Lecture notes: a helical minibinder on the toxin VapC

The surface to be covered is a patch of helices and short loops, where a strip of leucines and an alanine lies among charged residues of both signs. A binder here needs nonpolar side chains for the strip and well-placed charges around it. The target is the ribonuclease VapC from an unclassified member of the Anaerolineae; VapC proteins are typically the toxin halves of bacterial toxin-antitoxin pairs. Structures and outcomes alike are computed here; nothing was measured in the laboratory.

Target sequence: MIEQFVLDAWALLALLQAEEPAASRVRELLLEGERDQVKLLLSIINLGEVYYRVGKRSDRADATDALEKIRHLKLTIVPASDEMVMAAADLKLEYAISYADAFAVALADRTGAILVSGDPELGQLHGRIEIERLRRDE

Starting binder, 68 residues: SEKEKEEKLKKLLKELKEVFKKKKVNIKEGKKILAEIEKVYKSLNKKSKEKFKIQYGISYLKIIIYNA

Folding the sequences together gives this model.
Amino acid sequence: MIEQFVLDAWALLALLQAEEPAASRVRELLLEGERDQVKLLLSIINLGEVYYRVGKRSDRADATDALEKIRHLKLTIVPASDEMVMAAADLKLEYAISYADAFAVALADRTGAILVSGDPELGQLHGRIEIERLRRDE
Amino acid sequence: SEKEKEEKLKKLLKELKEVFKKKKVNIKEGKKILAEIEKVYKSLNKKSKEKFKIQYGISYLKIIIYNA
């Protein structure tokens, strides 16, 4: 039985910003996904979040380059269907999390995947979904 | 000097990009250049690291894609 993980924007940005030890763990997961050892999922909403955060931090050229490289990975990008939008909205009623985070949580909840993130606000979801908490040194 | 480190890093990033433009990618050469990029990047001060961290992270994605 193959393990499934949901990555969010926090996880991918930690990789792109070389923030350890999170970056090393995300690289390991991406390599395992490329080798079909795990299945990796990403909400399209969180991909969009990576795009604009890279663009704001650097420029549009780097944001486009990052998006292109992410799309070439063996990483399943899940569309924002009506069902996903409403599932994320429903989570917003229960938890004080961003809407973008709600899409990552909804995807993990729906699939039974482990959500991989270092975002501290996701601590609220303990017991609702399984979270692998990433850390970074200050 | 810090400026010399930045210029070296820019050159290495450009060299890595050229490796991946070739019809047949030499991944061994790419990994070697990435190792040099990492060494220089880690030696940068905080301000310089902020300038290059995204390009450094993207360099790893290229290697992952072609190494699989």
């Amino acid at each position: 039985m193959i393990e499934q993980f949901v990555l969010d924007a926090w996880a991918l940005l930690a990789l792109l910003q070389a923030e350890e030890p999170a970056a090393s763990r995300v690289r390991e997961l991406l390599l395992e996904g490329e080798r079909d050892q795990v299945k990796l999922l990403l909400s399209i909403i969180n991909l969009g979040e990576v795009y604009y955060r890279v663009g704001k931090r650097s420029d549009r050229a780097d944001a486009t380059d990052a998006l292109e490289k992410i799309r070439h990975l063996k990483l399943t990008i899940v569309p924002a269907s009506d069902e996903m939008v409403m599932a994320a909205a429903d989570l917003k009623l229960e938890y004080a999390i961003s809407y973008a985070d709600a899409f990552a949580v909804a995807l993990a909840d729906r699939t039974g995947a482990i959500l991989v993130s270092g975002d501290p606000e996701l601590g609220q979801l303990h017991g609702r979904i399984e979270i692998e908490r990433l850390r970074r040194d200050e | 000097s810090e400026k010399e480190k930045e210029e070296k890093l820019k050159k290495l990033l450009k060299e890595l990009k050229e490796v991946f433009k070739k019809k047949k990618v030499n991944i061994k050469e790419g990994k070697k250049i990435l190792a040099e990029i990492e060494k220089v990047y880690k030696s940068l001060n905080k301000k310089s690291k902020e300038k290059f961290k995204i390009q450094y992270g993207i360099s790893y994605l290229k290697i992952i894609i072609y190494n699989a």

In the starting model, the binder's third helix does most of the work. Its Leu61 lies against the target's Leu15, Leu16 and Lys69, Ile64 against Arg27 and Leu30, and Ile65 against Lys69, His72 and Leu73. Nearer the start of that helix, Glu50 pairs with the target's Arg57 and Lys53 with its Glu19. Each design below alters the best one so far, called the working design.

The first design makes two substitutions in helix 3: lysine in place of Tyr60 and tyrosine in place of Lys62. What is modeled here appears to leave binding to the target unaffected, so the starting binder remains the working design. Tyr60 lay against the target's Arg27; Lys60 puts a second positive charge there. Tyr62 keeps the contact with Lys69 and adds a hydrogen bond to Asp65. The gain may offset the repulsion, but the pair cannot be separated.

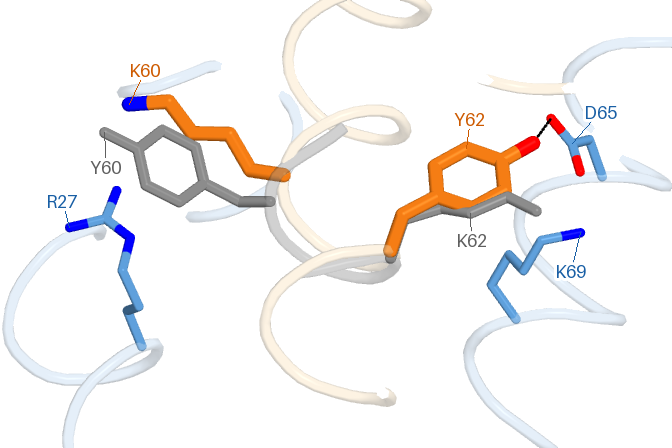
Lysine in place of Tyr60 and tyrosine in place of Lys62 (old side chains gray, new ones orange), with the target's Arg27, Asp65 and Lys69 in blue. In every panel, a dashed line is a polar contact in that particular model; a bond that most other predictions lack is treated as absent in the text.

Next comes valine in place of Lys53, also in helix 3. This yields a binder that, compared with the working design, is predicted to grip the target more firmly, and it is carried forward. Lys53 touched the target's Gln17 and paired with Glu19, but sat near the positive Arg57. Val53 gives up the salt bridge and rests on Gln17 and Ala18. A likely reason for the gain is that a small nonpolar side chain suits Ala18 and ends the repulsion from Arg57.

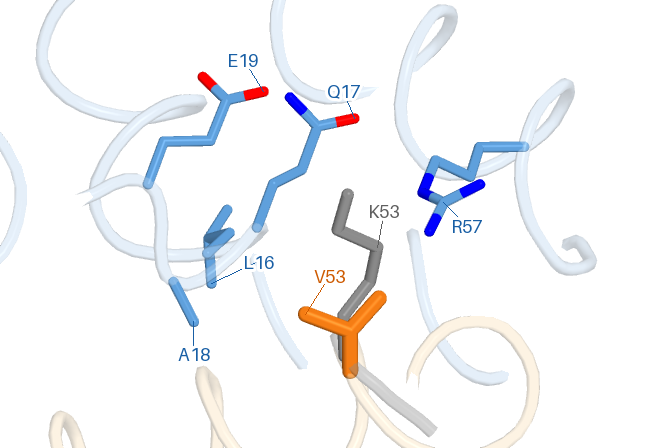
Valine in place of Lys53, with the target's Leu16, Gln17, Ala18, Glu19 and Arg57.

The next design has isoleucine in place of Tyr60. The variant's predicted affinity for the target increases, by a large margin, and it becomes the working design. Both side chains lie against the target's Arg27, but with Ile60 the binder's Glu38, in helix 2, also forms a salt bridge with that arginine. Perhaps the smaller side chain leaves Arg27 freer to meet the acid.

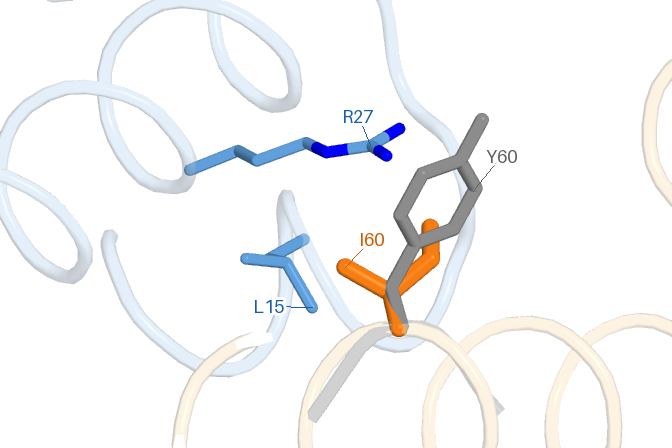
Isoleucine in place of Tyr60, with the target's Leu15 and Arg27.

Two substitutions follow: leucine in place of Ile58 in helix 3, and aspartate in place of Asn67 in the loop after it. What is modeled in this case appears to enhance binding to the target, and both changes are kept. Ile58 touched the target's Asp62, Asp65 and Ala66; Leu58 reaches Leu16 and Lys69 as well. Asn67 made only loose contact with Leu31 and Arg35, whereas Asp67 pairs with Arg35, as opposite charges should. Either change could account for the gain, or both.

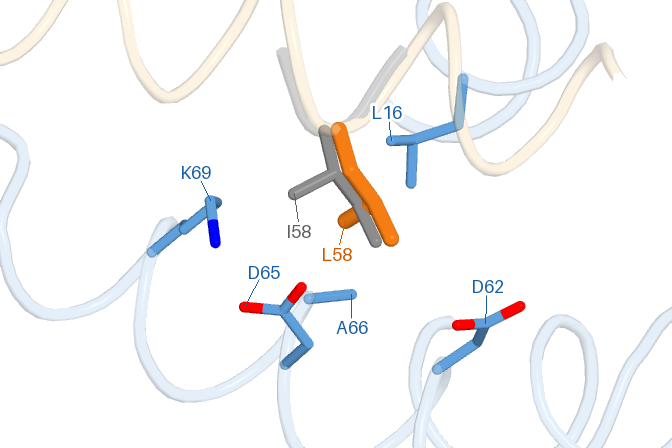
Leucine in place of Ile58, with the target's Leu16, Asp62, Asp65, Ala66 and Lys69.

Now isoleucine goes in place of Val53 and glutamate in place of Leu58. The result is a binder that, compared with the working design, is predicted to grip the target far less firmly, and it is set aside. The model finds no placement it can trust, so there are no new contacts to read. Leu58 had lain beside the target's Asp62 and Asp65, where a glutamate would probably be repelled. The part played by Ile53 stays unknown.

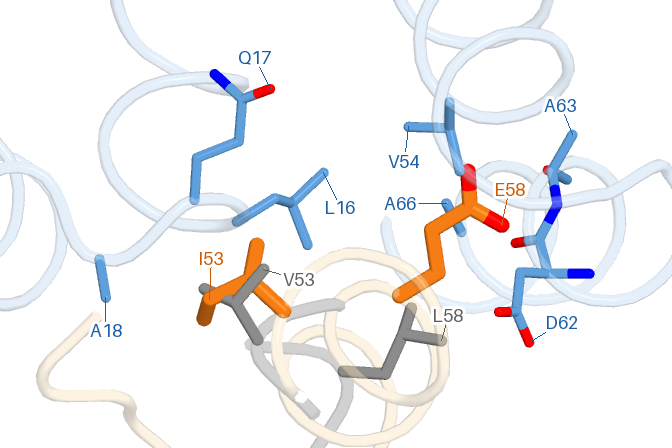
Isoleucine in place of Val53 and glutamate in place of Leu58, laid onto the earlier design's pose, with the target's Leu16, Gln17, Ala18, Val54, Asp62, Ala63 and Ala66.

Another pair puts glutamine in place of Leu58 and isoleucine in place of Leu61. This variant's affinity for the target is predicted to decrease greatly, and the working design stands. Gln58 gains hydrogen bonds to Asp65 and to the backbone of Asp62, but loses contact with the target's Leu16 and Ala66. Ile61 keeps its neighbors, Leu15, Leu16 and Lys69, and adds Leu73. The lost nonpolar contact at 58 may matter most, though the two changes were not tested apart.

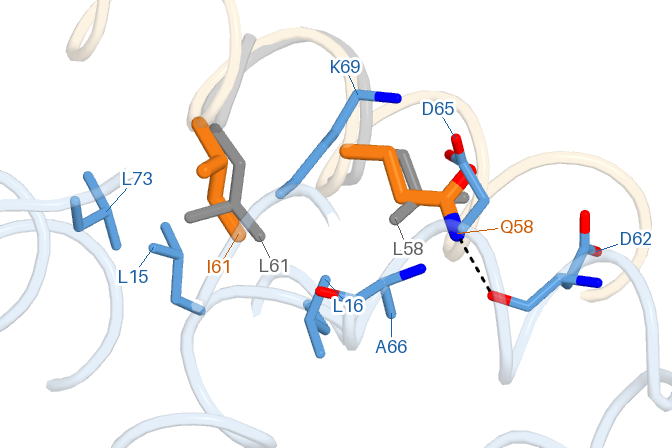
Glutamine in place of Leu58 and isoleucine in place of Leu61, with the target's Leu15, Leu16, Asp62, Asp65, Ala66, Lys69 and Leu73.

The next design places lysine in place of Val53 and isoleucine in place of Leu58, the residues the starting binder had at these positions. Modeled together, they appear to impair binding to the target, so neither is kept. Lys53 still touches Gln17 but is again close to Arg57, and Ile58 no longer reaches Leu16 or Lys69. Renewed repulsion and lost contact both fit the result; their shares are unknown.

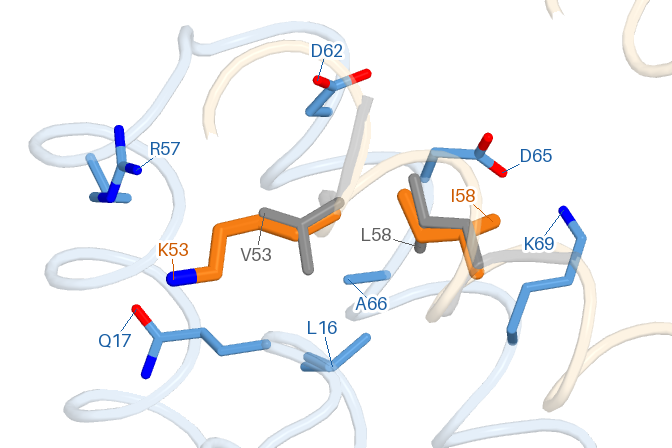
Lysine in place of Val53 and isoleucine in place of Leu58, with the target's Leu16, Gln17, Arg57, Asp62, Asp65, Ala66 and Lys69.

Further along helix 3, serine goes in place of Lys62 and glutamine in place of Ile65. This yields a binder predicted to grip the target just as firmly as the working design, which is left unchanged. Ser62 still touches the target's Lys69, without the lysine's matching charge. Gln65 loses Ile65's contact with Lys69 and sits only loosely by Glu34, His72 and Leu73. The contacts do not show why this costs nothing.

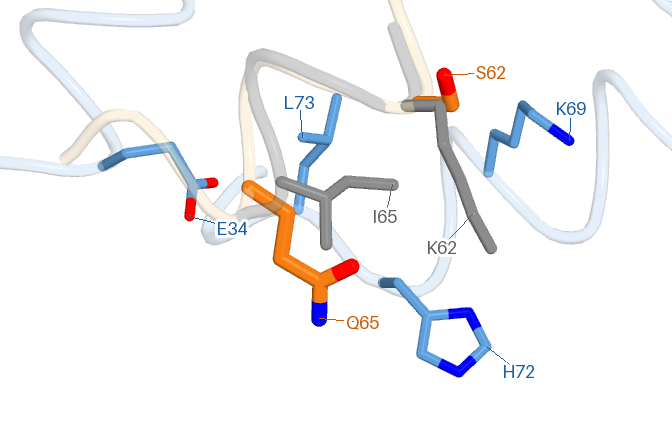
Serine in place of Lys62 and glutamine in place of Ile65, with the target's Glu34, Lys69, His72 and Leu73.

Next, aspartate goes in place of Glu50, early in helix 3, and asparagine in place of Ala68, in the loop at the end of the chain. The variant's affinity for the target is predicted to increase, and both substitutions are carried forward. In the working design, Glu50 met the target's Arg57 only through a backbone hydrogen bond. Asp50 keeps that bond and adds a salt bridge. Asn68 lies against Glu34, as Ala68 did. The new charge pairing is a plausible source of the gain, but the substitutions arrived together.

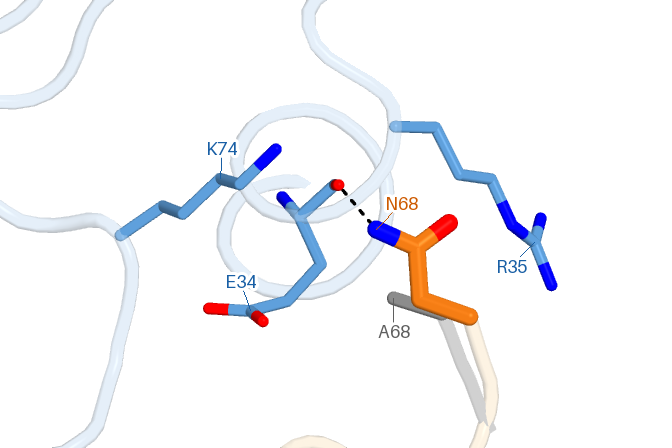
Asparagine in place of Ala68, with the target's Glu34, Arg35 and Lys74.

A single substitution follows in helix 3: valine in place of Ile54. What is modeled appears to impair binding to the target, and Ile54 is retained. Ile54 touches the target's Leu16, Arg57, Ser58 and Asp62, while Val54 keeps only Ser58 and Asp62. The shorter side chain probably fills this spot less well.

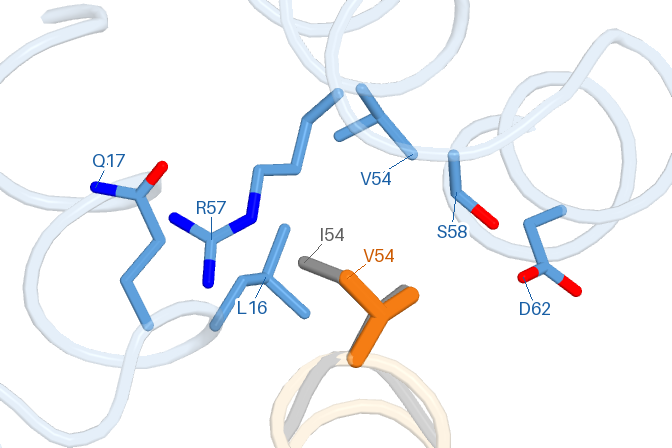
Valine in place of Ile54, with the target's Leu16, Gln17, Val54, Arg57, Ser58 and Asp62.

Now glutamate goes in place of Lys62. The result is a binder predicted to hold the target as firmly as the working design does, with no gain to carry forward. Lys62 lies along the target's Lys69 despite their matching charges; Glu62 stays there and forms a salt bridge. The contacts alone would suggest an improvement, and they do not explain its absence.

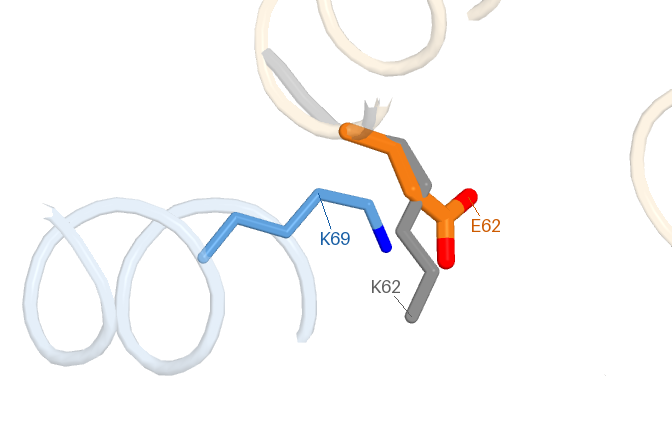
Glutamate in place of Lys62, with the target's Lys69.

Two more helix 3 substitutions are lysine in place of Gln55 and arginine in place of Ile65. The affinity of this variant is predicted to fall sharply, and the working design stays. Gln55 had no steady partner on the target, while Ile65 lay against Lys69, His72 and Leu73. No reliable placement emerges for the new pair. Arginine beside Lys69 would probably be repelled, but this design alone cannot assign the blame.

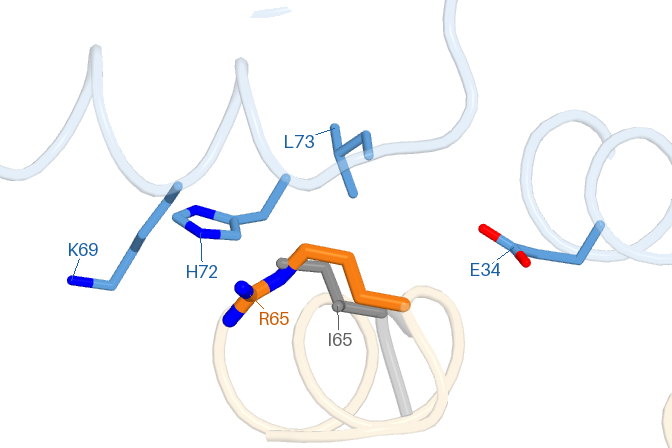
Arginine in place of Ile65, with the target's Glu34, Lys69, His72 and Leu73.

Proline in place of Glu38, in helix 2, is next combined with isoleucine in place of Lys62. As modeled, the pair appears to impair binding severely, and it is dropped. Glu38 had paired with the target's Arg27, and proline cannot make that salt bridge; it also tends to disrupt helices. Once more the prediction offers no dependable pose, and the effect of Ile62 is not isolated.

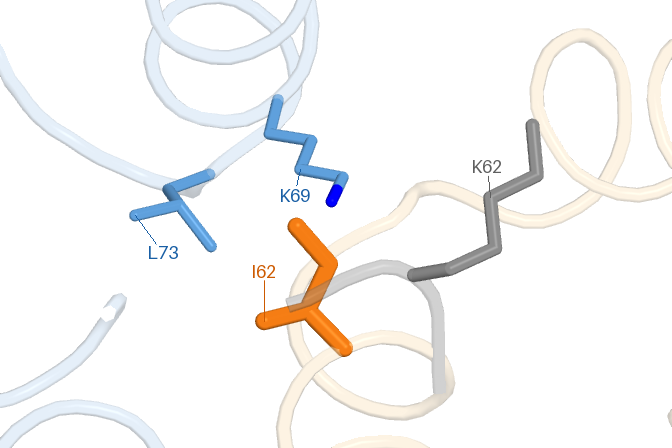
Isoleucine in place of Lys62, with the target's Lys69 and Leu73.

The following design has leucine in place of Tyr41, in helix 2, and methionine in place of Leu58. It is predicted to grip the target less firmly than the working design, which is kept. Tyr41 was only loosely near the target's Ala18, and Leu41 has no lasting contact. Met58 keeps Asp62, Asp65, Ala66 and Lys69 but loses Leu16. That loss may contribute, though the changes came as a pair.

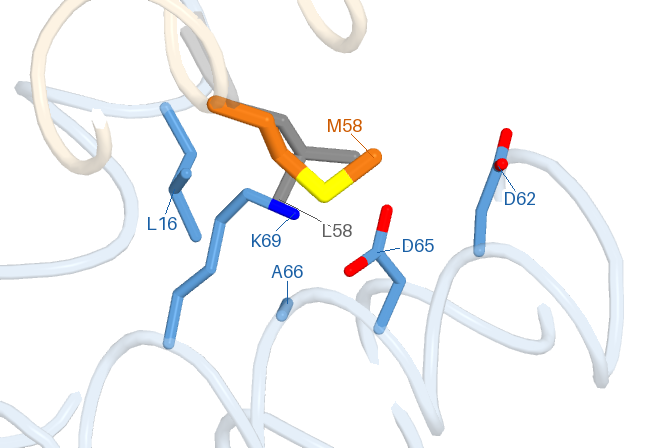
Methionine in place of Leu58, with the target's Leu16, Asp62, Asp65, Ala66 and Lys69.

In helix 2, tyrosine now goes in place of Leu34. The variant's affinity for the target is predicted to decrease, and Leu34 stays. Leu34 came only marginally near the target's Arg27. Tyr34 forms a hydrogen bond with it, but the salt bridge from Glu38 to the same arginine disappears. Trading a charge pair for a neutral hydrogen bond is probably a poor exchange here.

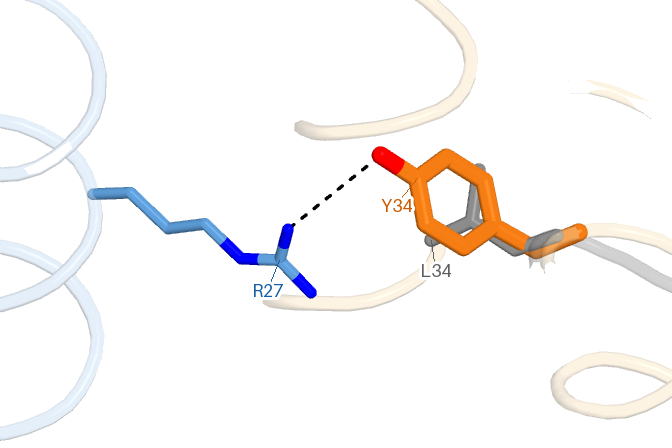
Tyrosine in place of Leu34, with the target's Arg27.

Lysine in place of Gln55 is then modeled alone, and it appears to leave binding to the target unaffected; the working design does not change. Lys55 gains a salt bridge with the target's Asp62, where Gln55 had no steady contact, yet the contacts do not say why this brings no benefit. The result also suggests that Arg65 was the main trouble in the earlier pair containing Lys55.

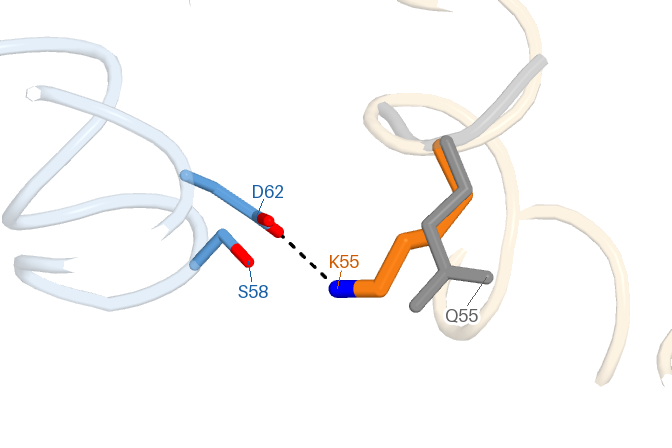
Lysine in place of Gln55, with the target's Ser58 and Asp62.

The best design overall is therefore the one carrying Asp50, Val53, Leu58, Ile60, Asp67 and Asn68. It is predicted to bind far more firmly than the starting binder, though whether it binds in reality is unknown.

Best design: SEKEKEEKLKKLLKELKEVFKKKKVNIKEGKKILAEIEKVYKSLNKKSKDKFVIQYGLSILKIIIYDN

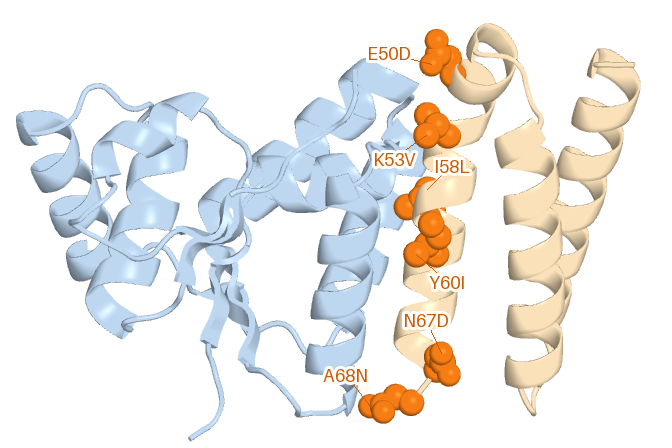
The whole complex, target in pale blue and binder in pale orange, with the side chains that differ from the start as orange spheres.

What do the predictions favor against this target? Above all, a nonpolar face on helix 3. Position 53 favors a small nonpolar side chain over lysine, and position 54 favors isoleucine over the shorter valine. Position 58 seems to want leucine: isoleucine, methionine, glutamine and glutamate all appeared in weaker designs, though always with a second change. Position 60 favors isoleucine over tyrosine, beside Arg27. Leu61 spans Leu15, Leu16 and Lys69, but its one replacement was not tested alone. At 65, isoleucine serves well and glutamine seems tolerated, while arginine is best avoided near Lys69.

Around that face, acids suit the target's arginines: Glu38 for Arg27, Asp50 for Arg57 and Asp67 for Arg35. The support for Asp50 and Asp67 is less certain, since each arrived with another substitution. Avoid changes that draw Arg27 away from Glu38, and positive charges next to Arg57. Positions 55 and 62 look permissive: new salt bridges there brought no predicted gain, a reminder that an added contact is not always added affinity.